Side-chain replacements in a nanobody modelled against a GYD domain-containing protein

The target is a GYD domain-containing protein from Planctomycetota.

Target sequence: MVRYLVLLKFTDQGIRNVADSIDRATAFRKAARDKGAEVEAHFWTLGAYDGVFILRAPDEATAAGLVLGLGHTASVSTNMLRAFDEAEFEEVLGHAT

Starting nanobody, numbered sequentially rather than by an antibody scheme: QVQLQESGGGLVQPGGSLRLSCAASGTSFIYYGMGWYRQAPGKERELVASIYGDGDINYAESVEGRFTISRDNVKNTLYLQMNSLKPEDTAMYYCRDLFSGSWGQGTQVTVSS

This is the structural model for those sequences.
Amino acid sequence: MVRYLVLLKFTDQGIRNVADSIDRATAFRKAARDKGAEVEAHFWTLGAYDGVFILRAPDEATAAGLVLGLGHTASVSTNMLRAFDEAEFEEVLGHAT
Amino acid sequence: QVQLQESGGGLVQPGGSLRLSCAASGTSFIYYGMGWYRQAPGKERELVASIYGDGDINYAESVEGRFTISRDNVKNTLYLQMNSLKPEDTAMYYCRDLFSGSWGQGTQVTVSS
Repeated sequence: MVRYLVLLKFTDQGIRNVADSIDRATAFRKAARDKGAEVEAHFWTLGAYDGVFILRAPDEATAAGLVLGLGHTASVSTNMLRAFDEAEFEEVLGHAT
Repeated sequence: QVQLQESGGGLVQPGGSLRLSCAASGTSFIYYGMGWYRQAPGKERELVASIYGDGDINYAESVEGRFTISRDNVKNTLYLQMNSLKPEDTAMYYCRDLFSGSWGQGTQVTVSS
């Protein structure tokens, strides 16, 4: 399982149709579950970004495919961050030495 | 963008049946989530039924047991089977792609004695 933090900004189309945002998120979360992934948390945010969600997926291709589908709606731009928890990051540190 | 076209509306007597279809064209994520909505004159547009990629189906209380939503992902088509129609079901019926936010143009259903 791999985890991503996905940062979102509304496009011009996305903000003009912002009333669609909750339904889109519901459809995305259910599509993710059908593919063996899970949206662990999702917030709409104010500031530099308009939203963030945490995606846990069986592999990188599954995560990338789901996020590409979201971008294809032209409603949000996405910035994927590969996330490591403490145990995973300990393994990463092992490669730095 | 997905384009949606409804069909199958018409005039029917109370107690009758109709089957609505919604054909999706273009790049479509129809398996993510689709819904049927209706709008009667002077009323707000309301959700009638929805179907999601995980198979979750929801119905408005007023149509439960009488209407059935289904989809054919090969044909990119959404259906609404409407049985036991009542005059209060008279409305313009719209399909909607819940993921993209796209709406169809609507098909009129009129139930009159």

All structures and outcomes described here are computed predictions, and none has been tested by experiment.

The first design, p.Gly53Asp with p.Leu98Pro, is set against the starting nanobody as baseline, and its predicted binding is far inferior. In the baseline, binder Gly53 in CDR2 grazes target Asp34, and Leu98 in CDR3 shares a backbone hydrogen bond with target Arg24. The variant cannot be placed reliably. Repulsion between aspartates and a backbone constrained by proline are both plausible causes.

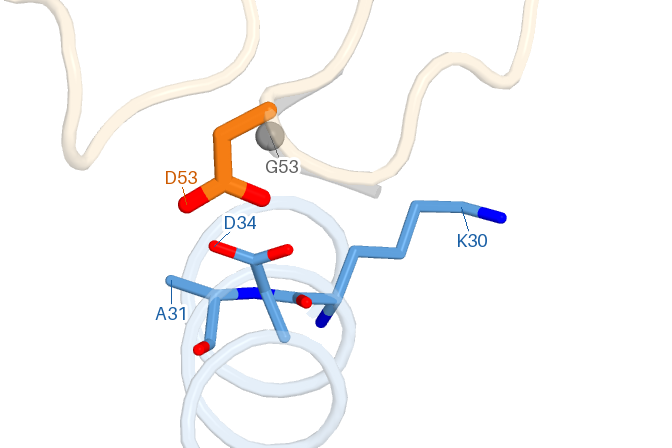
Replacement p.Gly53Asp, overlaid on the earlier pose near target Lys30, Ala31 and Asp34, with the old side chain gray, the new orange and target residues blue. Dashes in these pictures mark polar contacts in a single prediction; the description keeps to bonds found in a majority of the models.

Assessed together, p.Thr27Ile and p.Gly53Ser give a binder predicted to perform like the baseline, and neither is kept. In CDR1, Ile27 rests against target His72 as threonine does. Binder Ser53 adds hydrogen bonds to target Asp34 and the Ala31 backbone, and binder Tyr32 reaches target Ala27. The new bonds may only repay the cost of displacing water.

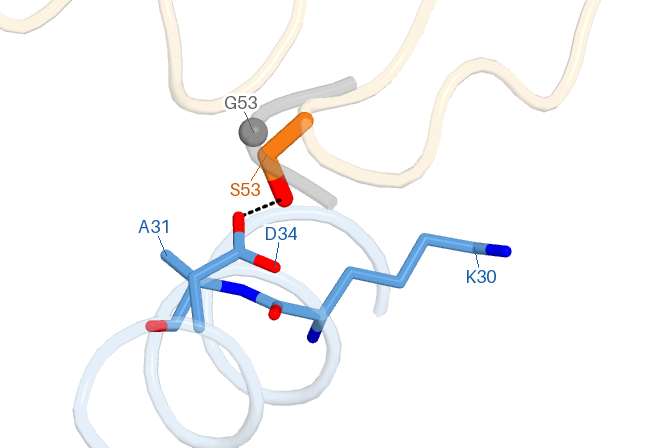
Replacement p.Gly53Ser with target Lys30, Ala31 and Asp34.

One would expect the design with p.Tyr32Trp, p.Asp56Glu and p.Arg96Lys to bind more tightly than the baseline, and all three are carried forward. Where binder Tyr32 meets only target Ala31, the larger indole also covers Phe28, Leu66 and Gly69, a nonpolar helical patch. Binder Glu56 keeps the salt bridge to target Lys30 and packs against it, while binder Ser28 and Ile30 gain contact with target His72 and Gly69, respectively. Binder Lys96 pairs with target Asp20 but gives up Asp23, and binder Asp54 loses its bridge to Lys30. Added nonpolar burial may outweigh these losses, although no replacement is isolated.

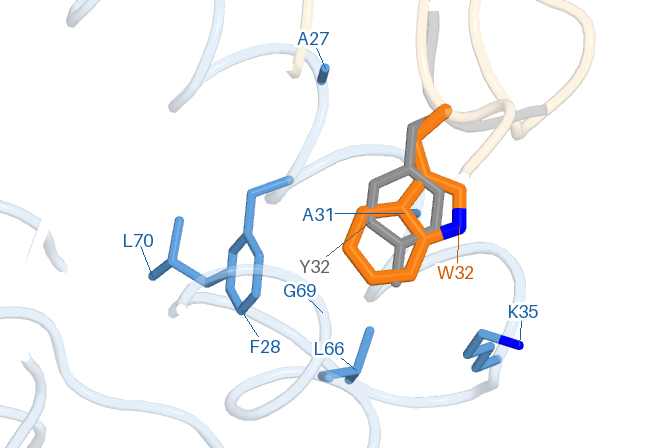
Replacement p.Tyr32Trp with target Phe28, Ala31, Leu66 and Gly69.

Prediction places the design with p.Tyr52Asp, p.Asp54Tyr and p.Phe99Trp far below the new baseline. No dependable complex emerges. Binder Tyr52 normally lies across target Thr26, Ala27 and Lys30, binder Asp54 pairs with target Arg33, and binder Phe99 sits among target Arg24, Ala27, Phe28, Gly69, Leu70 and Thr73. Tryptophan may overfill that site, but the lost tyrosine ring or salt bridge could matter as much.

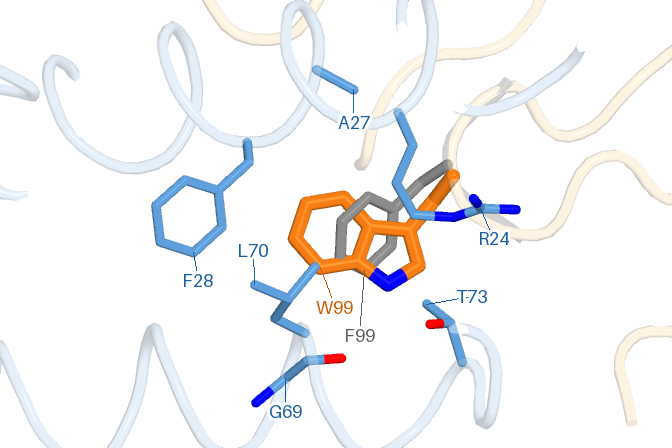
Replacement p.Phe99Trp, overlaid on the earlier pose near target Arg24, Phe28, Leu70 and Thr73.

The predicted effect of p.Trp32Tyr with p.Gly101Tyr is much weaker binding. The variant gives up the indole that covers the nonpolar patch, and its placement is uncertain. Because the starting nanobody docks with Tyr32, suspicion falls more on binder position 101, where glycine just brushes target Asp20 and Arg24 and a ring may not fit.

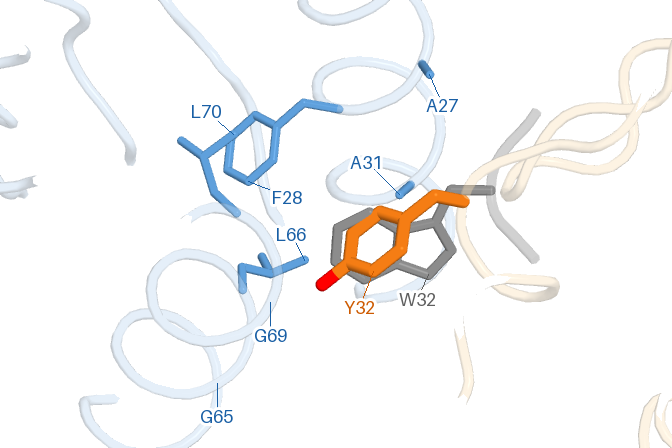
Replacement p.Trp32Tyr with target Phe28, Ala31, Leu66 and Gly69.

Set against the baseline, p.Ser28Asn with p.Asp54Lys is far inferior in modelled binding. Binder Asn28 preserves the packing and backbone hydrogen bond with target His72. Binder Lys54 leaves target Lys30 and the Arg33 salt bridge for contact with Asp34. Binder Phe99 also loses target Phe28, although binder Lys96 gains a bridge to target Asp23. A positive charge plausibly sits poorly beside Lys30 and Arg33.

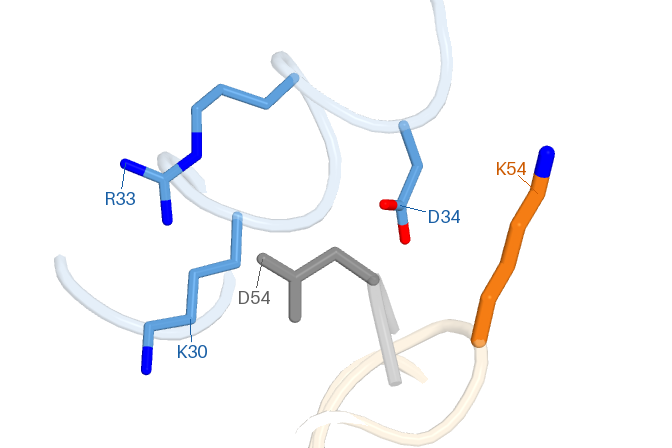
Replacement p.Asp54Lys with target Lys30, Arg33 and Asp34.

With p.Gly53Ala and p.Glu56Asp, the binder is predicted to outperform the baseline, and it becomes the new one. The methyl group of binder Ala53 settles against target Ala31, a small nonpolar partner. Binder Asp56 holds target Lys30 just as glutamate does, and the backbone bond between binder Leu98 and target Arg24 reappears. Alanine may fill a gap or steady CDR2, but the credit belongs to the pair.

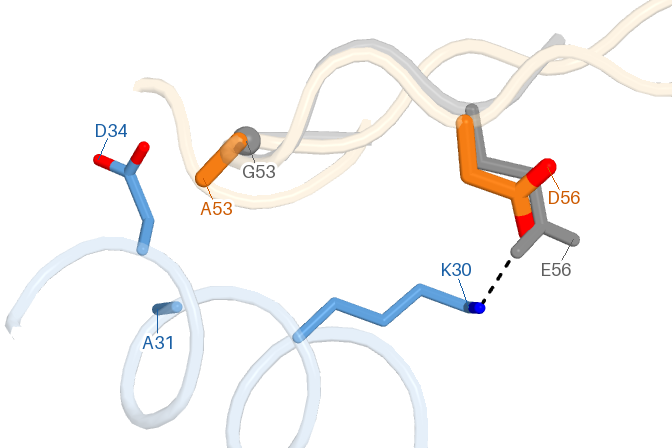
Replacements p.Glu56Asp and p.Gly53Ala with target Lys30, Ala31 and Asp34.

One would expect the design with p.Ser28Gln and p.Asp54Tyr to bind far more weakly than this baseline. It finds no convincing position. In the baseline, binder Ser28 bonds to target His72 through its backbone, which glutamine could also do, while binder Asp54 lies against target Lys30 and Asp34. A bulky, uncharged ring there is perhaps the greater disturbance.

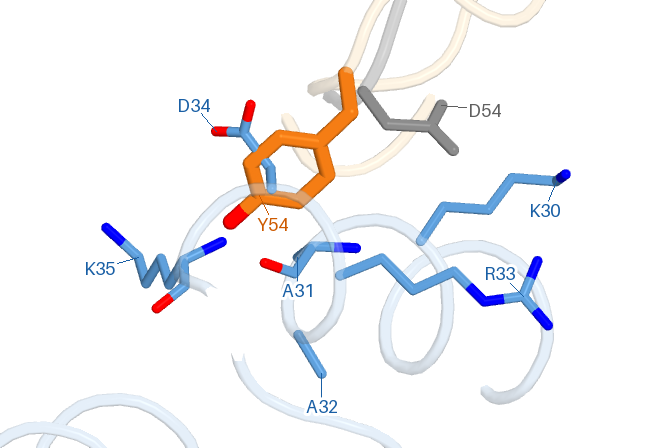
Replacement p.Asp54Tyr, overlaid on the earlier pose near target Lys30, Arg33 and Asp34.

Modelling puts p.Phe99Glu with p.Gly101His far below the baseline. No trustworthy arrangement is found. Glutamate brings a charge to the largely nonpolar site of binder Phe99, where burial is probably costly, and histidine adds bulk near target Asp20 and Arg24.

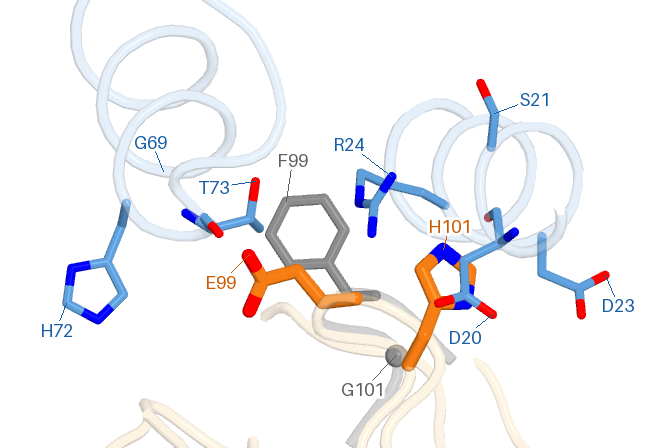
Replacements p.Phe99Glu and p.Gly101His, overlaid on the earlier pose near target Asp20, Arg24, Gly69 and Thr73.

The expected effect of p.Trp32Tyr, p.Asp54Thr and p.Ser100Asp is that binding becomes much weaker. The design shrinks the ring on the nonpolar patch, removes an acid beside target Lys30, and adds a charge where the backbone of binder Ser100 bonds to target Arg24. With no reliable complex, these effects cannot be separated.

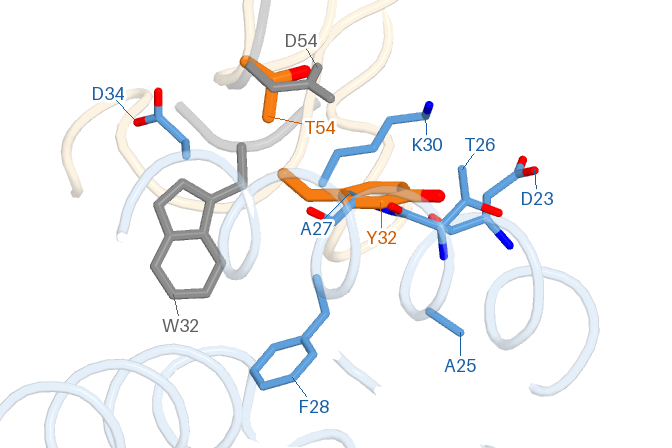
Replacements p.Trp32Tyr and p.Asp54Thr, overlaid on the earlier pose near target Ala27, Phe28, Lys30 and Asp34.

The design with p.Ile30Val and p.Phe99Leu is compared with the baseline, and its predicted binding is inferior. Binder Val30 loses the contacts that isoleucine makes with target Gly69 and His72. Binder Leu99 keeps its backbone bond to target Arg24 but packs only against Thr73, and binder Leu98 lets go of target Asp23 and Arg24. Nonpolar character alone seems insufficient when both side chains shrink.

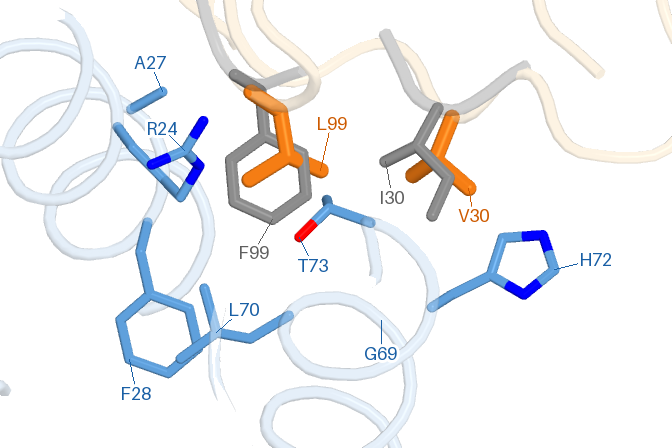
Replacements p.Phe99Leu and p.Ile30Val with target Arg24, Phe28, Gly69, His72 and Thr73.

Assessed with p.Trp32Tyr and p.Ala53Ser, the binder is predicted to perform like the baseline, which is retained. Binder Tyr32 touches only target Ala27 and Ala31, binder Ser53 skims target Ala31 and Asp34, and binder Ile30 loses its contacts. A regained salt bridge from binder Asp54 to target Lys30 may compensate. Tryptophan is evidently dispensable in this combination.

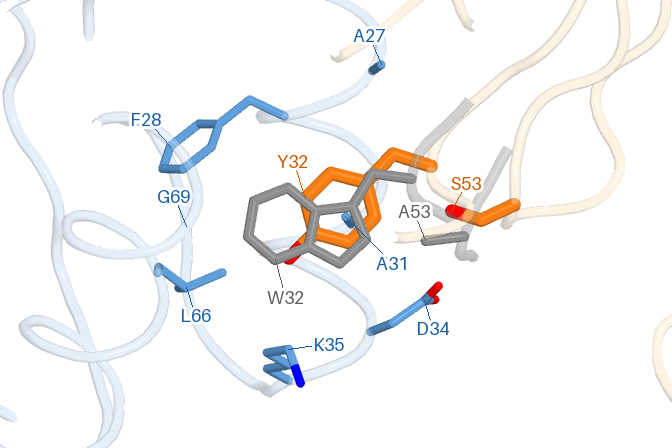
Replacements p.Trp32Tyr and p.Ala53Ser with target Ala27, Ala31, Asp34 and Leu66.

One would expect p.Lys96Asn with p.Ser100Asp to give far weaker binding than the baseline. The nanobody has no well-defined placement. Neutral asparagine cannot replace the salt bridge from binder Lys96 to target Asp20, and the added aspartate makes CDR3 more negative still, which probably suits target Asp20 and Asp23 poorly.

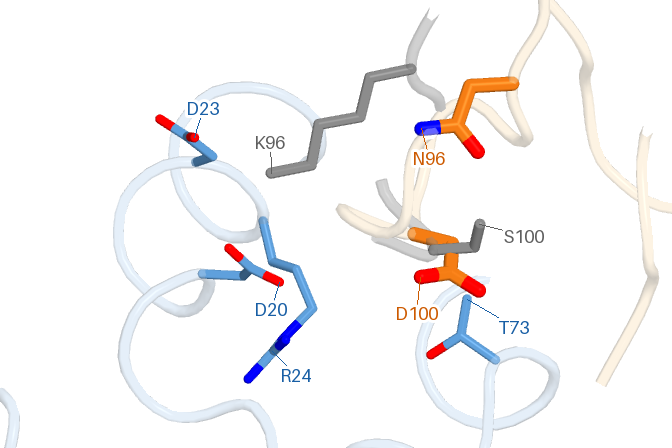
Replacements p.Ser100Asp and p.Lys96Asn with target Asp20, Asp23, Arg24 and Thr73.

Prediction ranks p.Ser28Arg with p.Lys96His far below the baseline. Neither new residue holds a lasting contact, so the backbone bond to target His72 and the bridge to target Asp20 both disappear. Binder Trp32 shifts from target Leu66 and Gly69 towards Ala27, Leu70 and Thr73. Histidine, shorter than lysine and mostly uncharged, is presumably a poor partner for Asp20, though Arg28 may share responsibility.

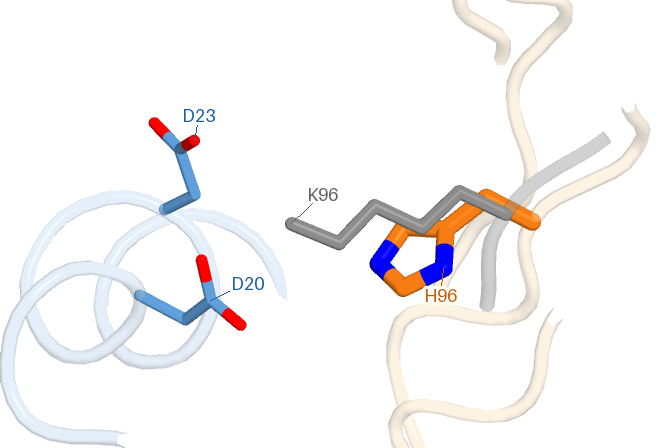
Replacement p.Lys96His with target Asp20 and Asp23.

The predicted effect of p.Phe29Asp with p.Asn58Asp is stronger binding, and both enter the baseline. Neither binder position contacts the target steadily, immediately before or after replacement, so direct contacts do not explain the gain. Elsewhere, binder Tyr31 gains packing against target Ala31 and Asp34 and a hydrogen bond to Asp34, while binder Ile30 releases target Gly69 and His72. This suggests that CDR1 rearranges.

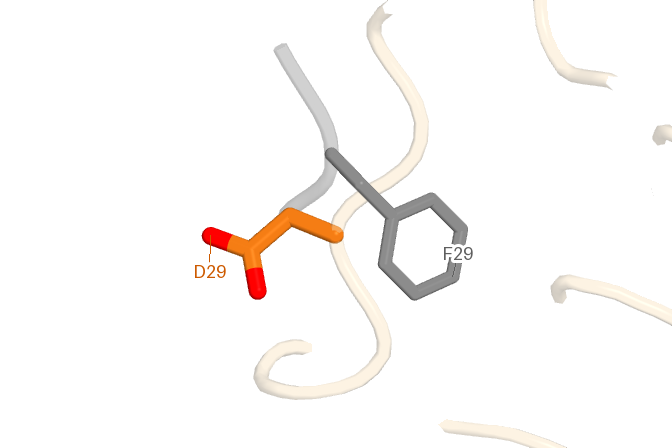
Replacement p.Phe29Asp, with no target residue close enough to be drawn.

Set against this baseline, p.Asp54Ser with p.Lys96Arg is inferior in computed binding. Binder Ser54 still lies against target Lys30, and binder Arg96 bridges both target Asp20 and Asp23, so the contacts do not account for the decline. Losing a negative charge near Lys30 may cost more than the extra bridge returns.

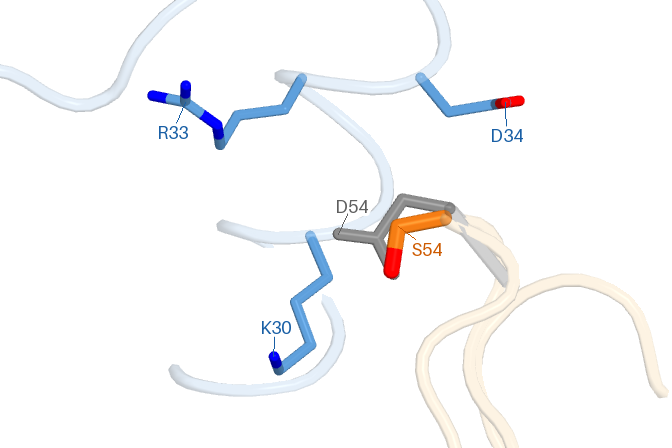
Replacement p.Asp54Ser with target Lys30, Arg33 and Asp34.

With p.Tyr31Asp, p.Trp32Tyr and p.Asp56Tyr, the binder is predicted to underperform the baseline by a wide margin. It cannot be docked with confidence. An acid replaces the tyrosine that bonds to target Asp34, possibly turning attraction into repulsion. The design also gives up the indole over target Leu66 and Gly69 and the charge that pairs with target Lys30.

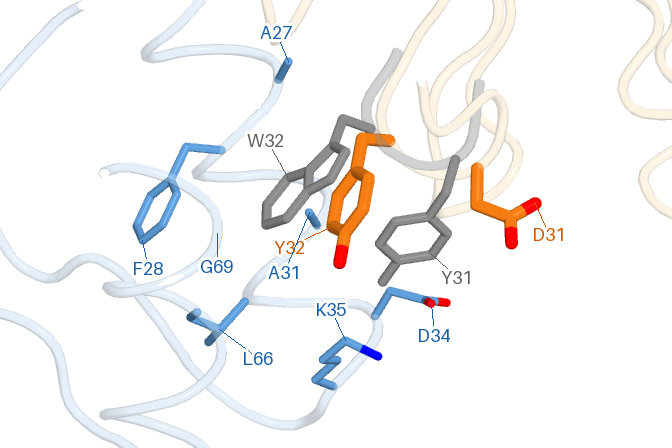
Replacements p.Trp32Tyr and p.Tyr31Asp with target Ala31, Asp34, Lys35 and Leu66.

One would expect the design with p.Asp54Trp and p.Leu98Lys to bind much more weakly than the baseline. Its placement is again unresolved. Tryptophan puts a large neutral ring where binder Asp54 meets target Lys30. Lysine could in principle keep the backbone bond of binder Leu98, but its charge may be unwelcome beside the partner, target Arg24.

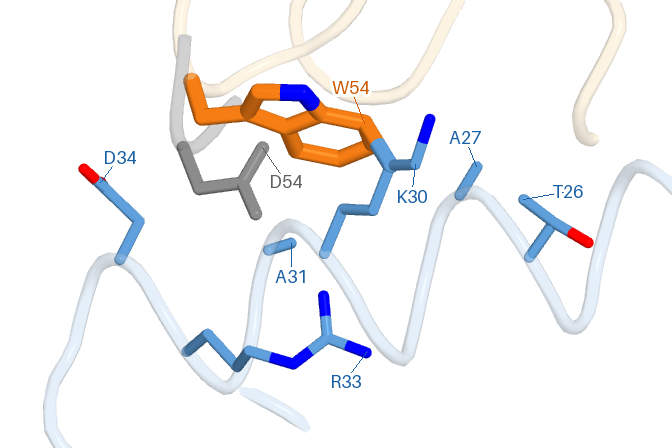
Replacement p.Asp54Trp with target Lys30, Arg33 and Asp34.

The best design overall carries p.Phe29Asp, p.Tyr32Trp, p.Gly53Ala, p.Asn58Asp and p.Arg96Lys. Its interface is modelled with confidence, and its predicted binding is far better than that of the starting nanobody.

Final sequence: QVQLQESGGGLVQPGGSLRLSCAASGTSDIYWGMGWYRQAPGKERELVASIYADGDIDYAESVEGRFTISRDNVKNTLYLQMNSLKPEDTAMYYCKDLFSGSWGQGTQVTVSS

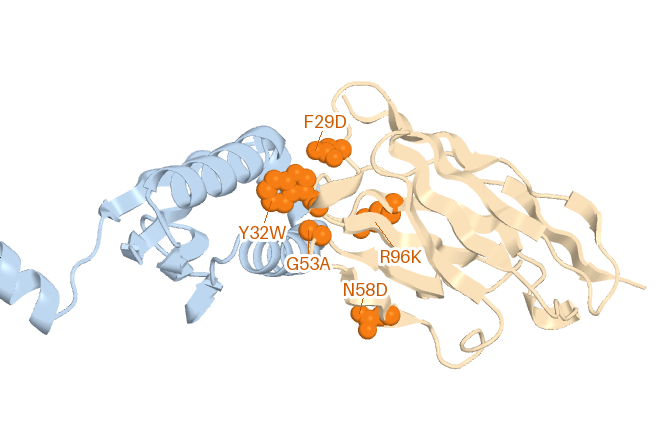
The final complex, with the target pale blue, the binder pale orange and side chains that differ from the start as orange spheres.

The predictions favor a binder that lays aromatic rings on the target helices and flanks them with complementary charges. Binder Phe99 fills the site around target Phe28 and Leu70, Tyr52 covers target Thr26, Ala27 and Lys30, and Tyr31 bonds to target Asp34. Binder Trp32 and a small Ala53 pack around target Ala31, although tyrosine and serine together do about as well. The preferred charges are binder Lys96 opposite target Asp20, and acids at binder positions 54 and 56 beside target Lys30. The backbone of binder residues 98 to 100 holds target Arg24, and the binder pair Asp29 and Asp58 appears to help indirectly.

The predictions disfavor designs that replace binder Phe99 or Asp54, remove the positive charge at position 96, put proline or lysine at 98, add an acid at 100, or enlarge Gly101. Because every design combines replacements, each of these preferences remains an inference.